The binder covers a largely helical face of the ribonuclease P protein component from Nautiliaceae, a surface of tyrosines and charged side chains bordered by loops. Our binder is a nanobody, numbered sequentially along its chain rather than by an antibody scheme. All structures and binding effects here are computed estimates, untested by experiment.

The target: MSGLNKKEIKDVLKKGKRFYSDNFLLYYLPSDTLKVSPIVSKKISKKAVIRNKIKRRIRYIAYNLLSNGGFAIVAKKDISEYDFEKLYEEFKKLATKIN

The starting nanobody: QVQLVESGGGLVRTGGSLRLSCAASGSTSRRLPFKWYRQAPGLQREWIATIPDRGEIRYASSVEGRFTGSRENEETVYLYLNNLEPEDTAVYYCEVYEYESDRRYWGQGTQVTVSS

Backbone model:
């Protein structure tokens, strides 16, 4: 199971704990496994290929740095061409706040 | 398409040790991040450890200090189970994330049974 279903996304966005950084907004609810749903608005990019790249970057970083839980992770900017190591370190700091 | 094979499970007495292994094949990615999970009868699958492609290995509090993960190479990881207790009885699964396909893959699991 790679992500949250529609009901789970609505629940986490409504009830979940929120964590913020420059490029990411995380919504979190407890779960026994890791479920990650990246959210990239068309306001960030109208090009699907770019939105999908951002989603892959988010999933990869989250898979490496998060333990268990249900996460909706909103990209706040078009990070498709940002320095990956800086994004990774930013997310790592964010992840320490979650537990 | 990635295939995962867990092995190393078995029957062991309380206080015993086992080494589980997970080998991935068919990936085009160089270095795969892995996670270990377990599922006891009647319970939900429980996260045990994350072996990232880089950085520190992380553990669930229920096993920290007793279980140790390690990476053999790009496609193979281990989970060393020490000081086993009956509550550690479960099927142990590994999961890998493959960036190129953007998919998670699971193995068939390996049974660990801890007797008193």
């Amino acid at each position: 199971m790679s992500g949250l279903n529609k009901k789970e996304i609505k629940d986490v966005l409504k009830k979940g704990k929120r964590f913020y950084s420059d490029n990411f907004l995380l919504y979190y609810l407890p779960s026994d496994t890791l479920k990650v749903s990246p959210i990239v608005s068309k306001k960030i990019s109208k090009k699907a290929v770019i939105r999908n790249k951002i989603k892959r970057r988010i999933r990869y970083i989250a898979y490496n740095l998060l333990s268990n839980g249900g996460f909706a992770i909103v990209a706040k900017k078009d990070i498709s061409e940002y320095d990956f190591e800086k994004l990774y370190e930013e997310f790592k700091k964010l992840a320490t706040k979650i537990n | 398409q990635v295939q995962l094979v867990e092995s190393g499970g078995g029957l062991v007495r309380t206080g015993g040790s086992l080494r589980l292994s997970c080998a991935a094949s068919g990936s085009t990615s160089r270095r795969l991040p892995f996670k270990w999970y377990r599922q006891a009868p009647g319970l939900q699958r429980e996260w045990i450890a994350t072996i990232p492609d880089r950085g520190e290995i992380r553990y669930a509090s229920s096993v920290e200090g007793r279980f140790t993960g390690s990476r053999e190479n790009e496609e193979t990881v281990y989970l060393y189970l020490n000081n086993l207790e009956p509550e550690d009885t479960a099927v142990y699964y590994c999961e890998v994330y493959e960036y190129e396909s953007d998919r998670r893959y699971w193995g068939q699991g390996t049974q660990v049974t801890v007797s008193s």

Each step alters the best design so far and is compared with it.

Where would you sort F34L, in CDR1: stronger binder, weaker binder, or no change? Weaker, by prediction. The binder's Phe34 only grazes target Tyr63, and leucine makes no lasting contact. Neighboring interactions with target Asp32, Arg56 and Tyr60 also disappear, suggesting that the ring supports the binding surface from behind. Phenylalanine stays.

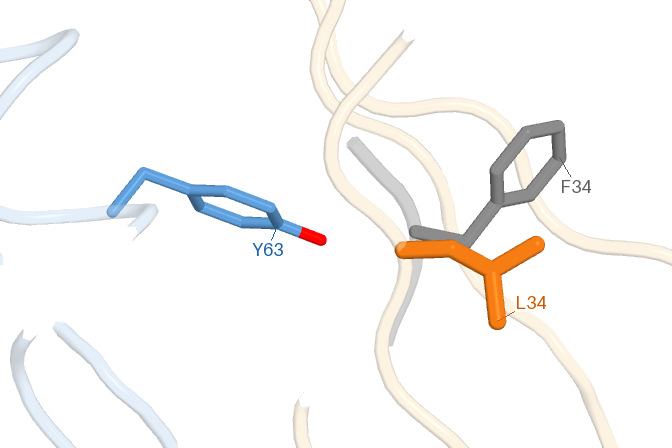
F34L beside target Tyr63, with the old side chain gray, the new one orange and target residues blue. Throughout, dashed lines are the polar contacts of just the one model drawn; the text counts only contacts that most of the models share.

What happens to binding with K35T and D53N together? It likely falls sharply. Lys35 in CDR1 hydrogen-bonds to the target backbone at Tyr63 and Leu66, while Asp53 in CDR2 bonds to target Tyr60 and Asn64. The variant cannot be placed reliably. Lost reach or lost charge could be responsible, and we keep neither change.

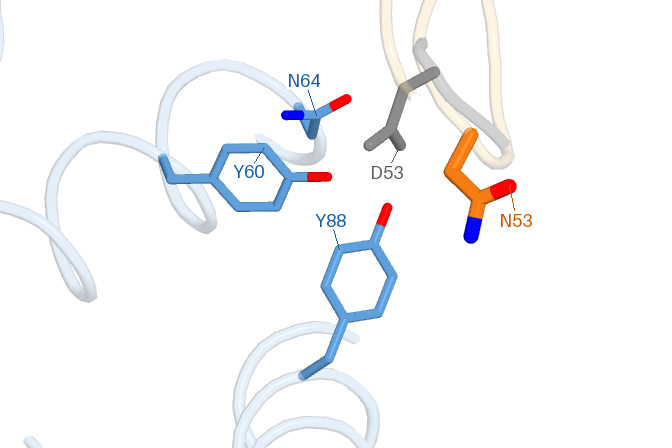
D53N with target Tyr60, Asn64 and Tyr88.

Does R104T, in CDR3, make a better binder? Yes, it is predicted to. Arg104 lies against target Ser2 and Tyr63 and bonds to the backbone of Leu34. Threonine still touches Tyr63 but now rests against target Met1 and bonds to its backbone, as does the binder's Glu95. A short polar side chain may leave room for the target's N-terminus. Despite lost framework contacts with target Asp32 and Thr33, this becomes the best design so far.

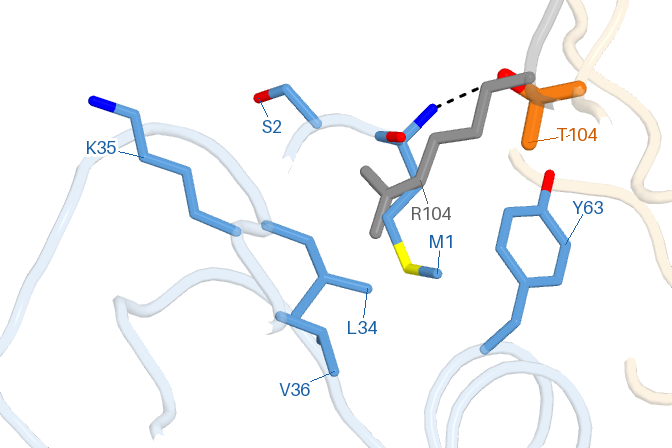
R104T with target Met1, Ser2, Leu34 and Tyr63.

Stronger, weaker or unchanged: where does Y97F belong? Stronger, in the model. Both CDR3 rings sit against target Met1, Arg59, Tyr60 and Tyr63, so the hydroxyl seems dispensable and may be costly to bury. Elsewhere, the binder's Arg58 gains a hydrogen bond to target Ser67, and its Tyr99 gains one to target Arg56. We carry Phe97 forward.

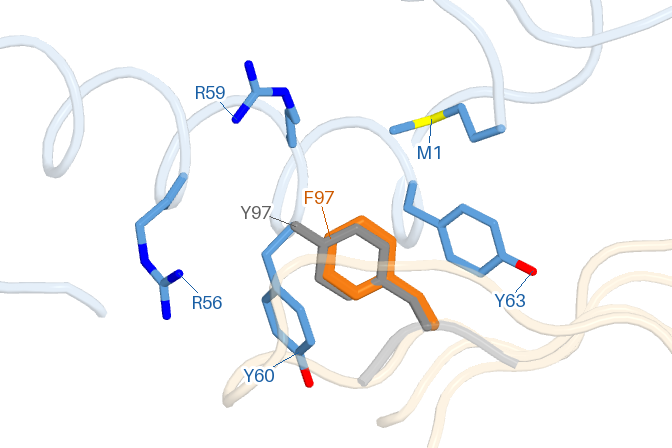
Y97F among target Met1, Arg59, Tyr60 and Tyr63.

How does binding respond to D53T with F97E? We expect a steep drop. Asp53 has been bonding to target Tyr60, Tyr88 and Asn64, and Phe97 nestling among Met1, Arg59 and the tyrosines. No dependable complex emerges. A charge probably replaces that ring poorly, but losing the aspartate could also matter. Both changes are dropped.

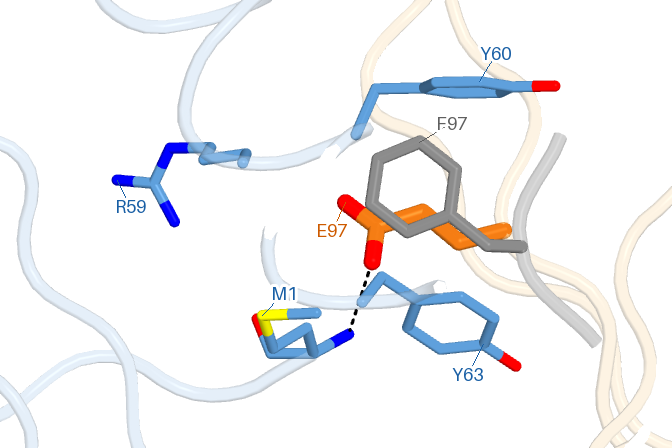
F97E with target Met1, Arg59, Tyr60 and Tyr63.

Would you take E95Q over the best design so far? No, it is predicted to be far poorer. Glu95 in CDR3 hydrogen-bonds to target Tyr63 and the backbone of Met1. Glutamine holds no consistent contact, and the binder's bonds to Ser67 and Arg56 go too. Since the two side chains are nearly the same size, the charged carboxylate appears to be what counts.

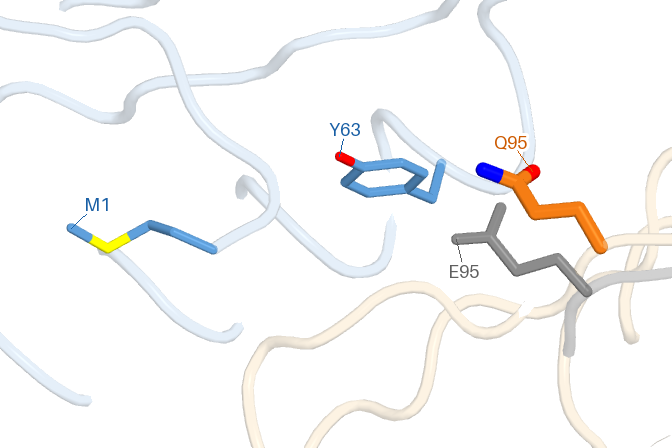
E95Q with target Met1 and Tyr63.

Which bin takes P33K with D102G? Much weaker, by prediction. Pro33 in CDR1 fits against target Tyr60, Tyr63 and Asn64, and Asp102 in CDR3 forms a salt bridge with target Arg59. The variant finds no convincing position. Crowding at the proline site and removal of the bridge are both plausible causes, so we retain both original residues.

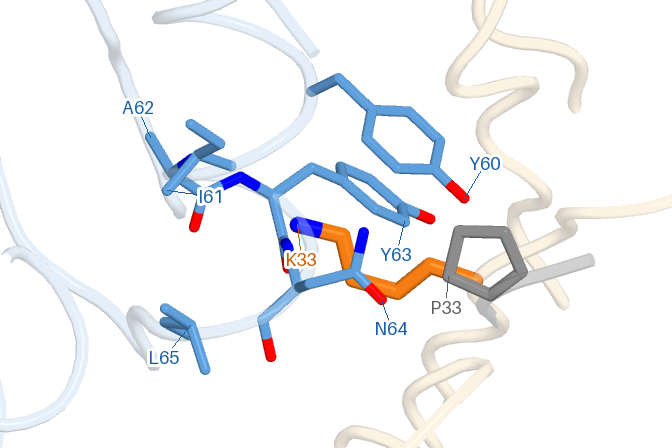
P33K laid onto the earlier design's pose, near target Tyr60, Tyr63 and Asn64.

What becomes of binding with P33W and R58N? It likely goes down a long way. A large ring replaces the compact proline, and a short amide replaces the CDR2 arginine that bonds to target Ser67. The modeled placement is unreliable, and the pair is discarded without telling us which change hurts.

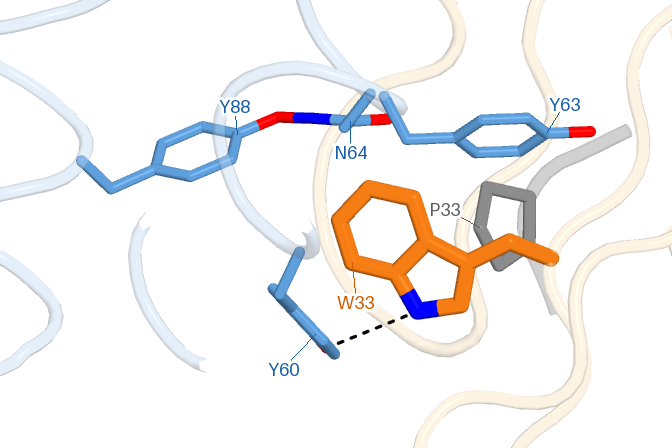
P33W with target Tyr60, Tyr63, Asn64 and Tyr88.

Is P33Y alone an improvement? No, the prediction is far poorer. Proline's fit against target Tyr60, Tyr63 and Asn64 gives way to no trustworthy arrangement. This isolates the position: it probably needs a small side chain, proline's rigid backbone, or both, which also fits the lysine and tryptophan variants. Pro33 remains.

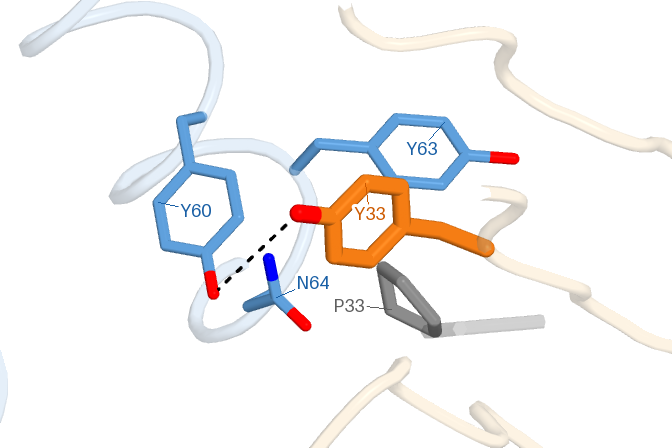
P33Y with target Tyr60, Tyr63 and Asn64.

How would you sort R54N, in CDR2? No appreciable change is predicted. Arg54 forms a salt bridge with target Glu85 and leans on Tyr88, whereas asparagine just brushes Asn64 and Tyr88. The bridge may add little because water competes for both charges. With nothing gained, arginine stays.

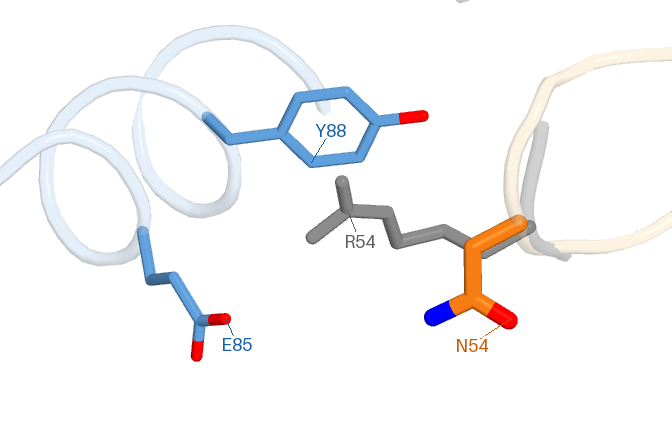
R54N with target Glu85 and Tyr88.

What does E100H do to binding? It likely stays put. Glu100 in CDR3 has a backbone hydrogen bond with target Arg56. Histidine has no persistent contact, and the neighboring Tyr99 loses its bond to Arg56 as well. These bonds seem to contribute little, and we leave the design as it is.

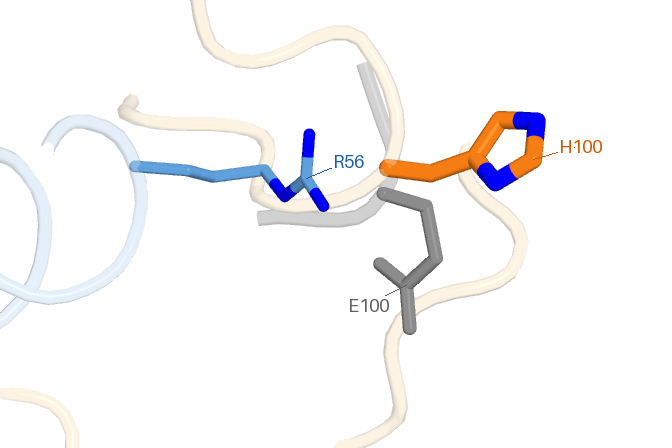
E100H beside target Arg56.

Do T50S and Y99R together beat the best design so far? Yes, according to the model. Position 50 in CDR2 only skims the target with either residue. At 99, arginine gives up tyrosine's bond to target Arg56, keeps the contact with Tyr60 and reaches Phe84, plausibly laying its flat, charged end against the rings. The binder's Lys35 and Arg58 also gain bonds to target Tyr63 and Leu66. We cannot divide the credit, and both changes go forward.

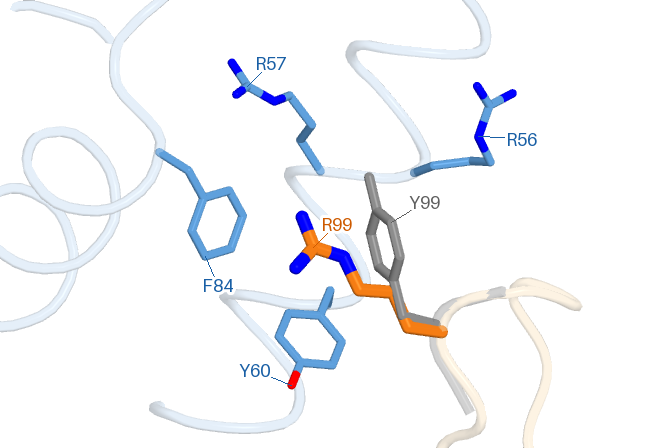
Y99R with target Arg56, Tyr60 and Phe84.

Is R58K stronger, weaker or the same? About the same, by prediction. Arg58 bonds to target Ser67 and the backbone of Asn64 and Leu66, and lies against Leu65. Lysine keeps the charge but makes only a faint contact with Ser67. The contacts do not explain why this costs so little. We keep arginine.

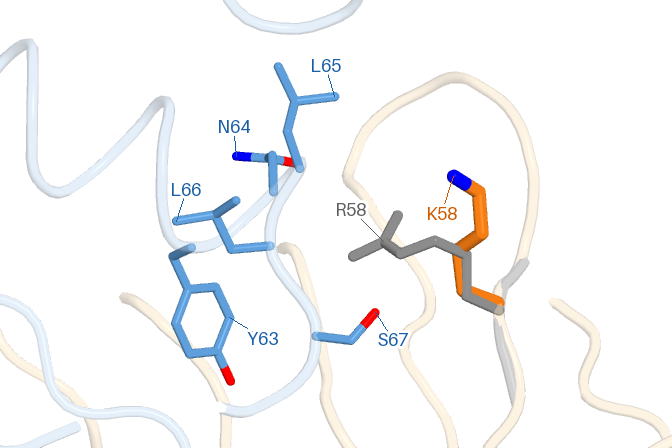
R58K along the target stretch from Tyr63 to Ser67.

Where does binding go with K35W? It likely plunges. Lys35 now bonds to the target backbone at Tyr63, Leu66 and Ser67, and with tryptophan the complex cannot be modeled confidently. A slender chain tipped with an amine suits backbone carbonyls near a helix end, and neither this bulky ring nor the earlier short threonine seems able to imitate it. Lysine stays.

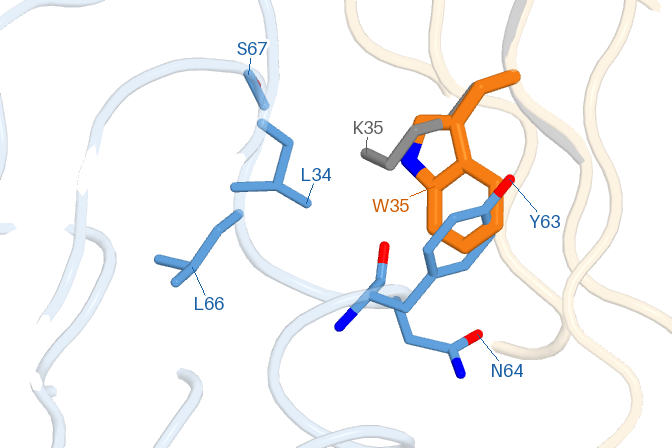
K35W laid onto the earlier design's pose, near target Tyr63, Leu66 and Ser67.

Is the version with P33Y and R99M the better binder? No, it is predicted to be much poorer. Pro33 and Arg99 both touch target Tyr60, with Arg99 also meeting Phe84, and the variant has no credible placement. P33Y already did this alone, so we learn little about methionine. Neither change is kept.

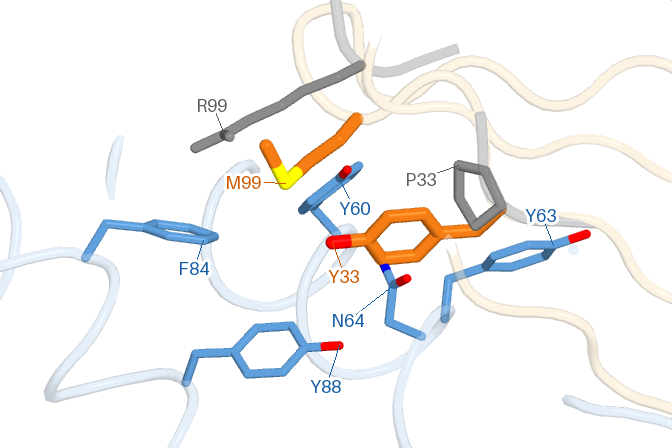
P33Y and R99M laid onto the earlier design's pose, with target Tyr60, Tyr63, Asn64 and Phe84.

Into which bin do E95I and D102N go? Far weaker, the model says. Isoleucine loses the bonds of Glu95 to target Met1 and Tyr63, and asparagine trades the salt bridge with Arg59 for glancing contact. New contacts with target Thr33, Leu65 and Asn68 do not compensate. The result agrees with E95Q, though either change may contribute, and both acids stay.

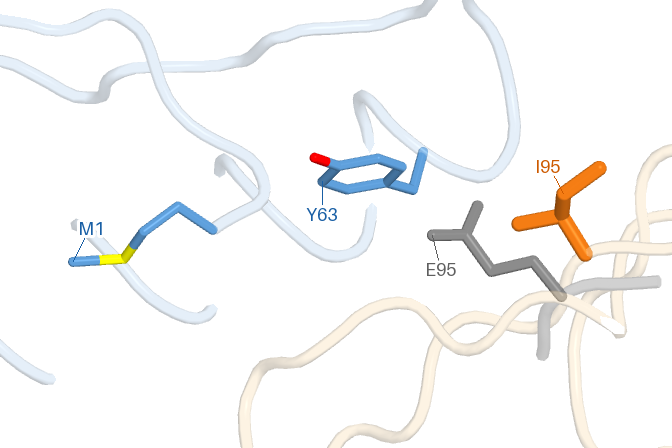
E95I with target Met1 and Tyr63.

What happens to binding with P52Q, in CDR2? It likely holds steady. Pro52 rests against target Asn64, and glutamine keeps that contact while adding a bond to its backbone. The binder's Glu56 gains a salt bridge with target Lys92, but its Lys35 and Arg58 lose some contacts. Gains and losses may cancel, and proline is retained.

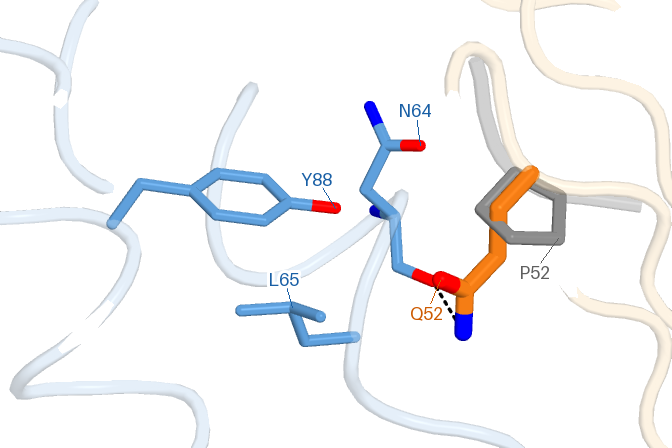
P52Q with target Asn64, Leu65 and Tyr88.

The best design overall carries T50S, Y97F, Y99R and R104T. It is predicted to bind far better than the start, with a confidently modeled interface.

Its sequence: QVQLVESGGGLVRTGGSLRLSCAASGSTSRRLPFKWYRQAPGLQREWIASIPDRGEIRYASSVEGRFTGSRENEETVYLYLNNLEPEDTAVYYCEVFERESDRTYWGQGTQVTVSS

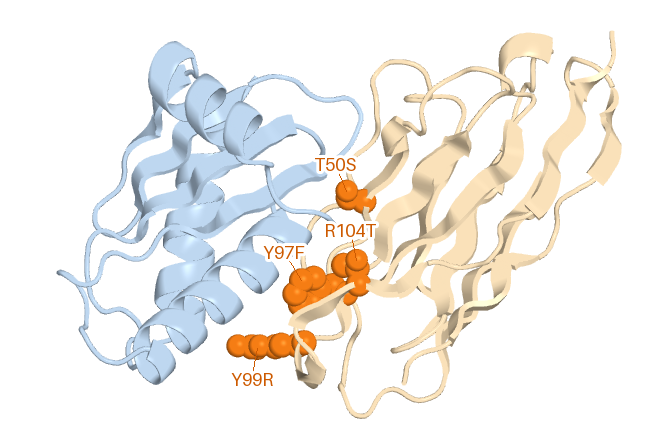
The final complex, target pale blue and binder pale orange, with side chains that differ from the start as orange spheres.

So what does this target want? The predictions favor a close fit around its Tyr60 and Tyr63, supplied by the binder's compact Pro33 and nonpolar, aromatic Phe97, with Phe34 apparently in support. They favor Lys35 reaching the target backbone from Tyr63 to Ser67, the carboxylate of Glu95 engaging Tyr63 and Met1, and a short polar Thr104 beside Met1. Arg99, reaching target Phe84, is favored in company with Ser50. Asp53 and Asp102 are prudent to keep, though neither was changed alone.

Binder positions 52, 54, 58 and 100 each tolerate the single substitution tried, without predicted gain. The models argue against bulk at 33 or 35, leucine at 34 and loss of the charge at 95, and more tentatively against a charge at 97.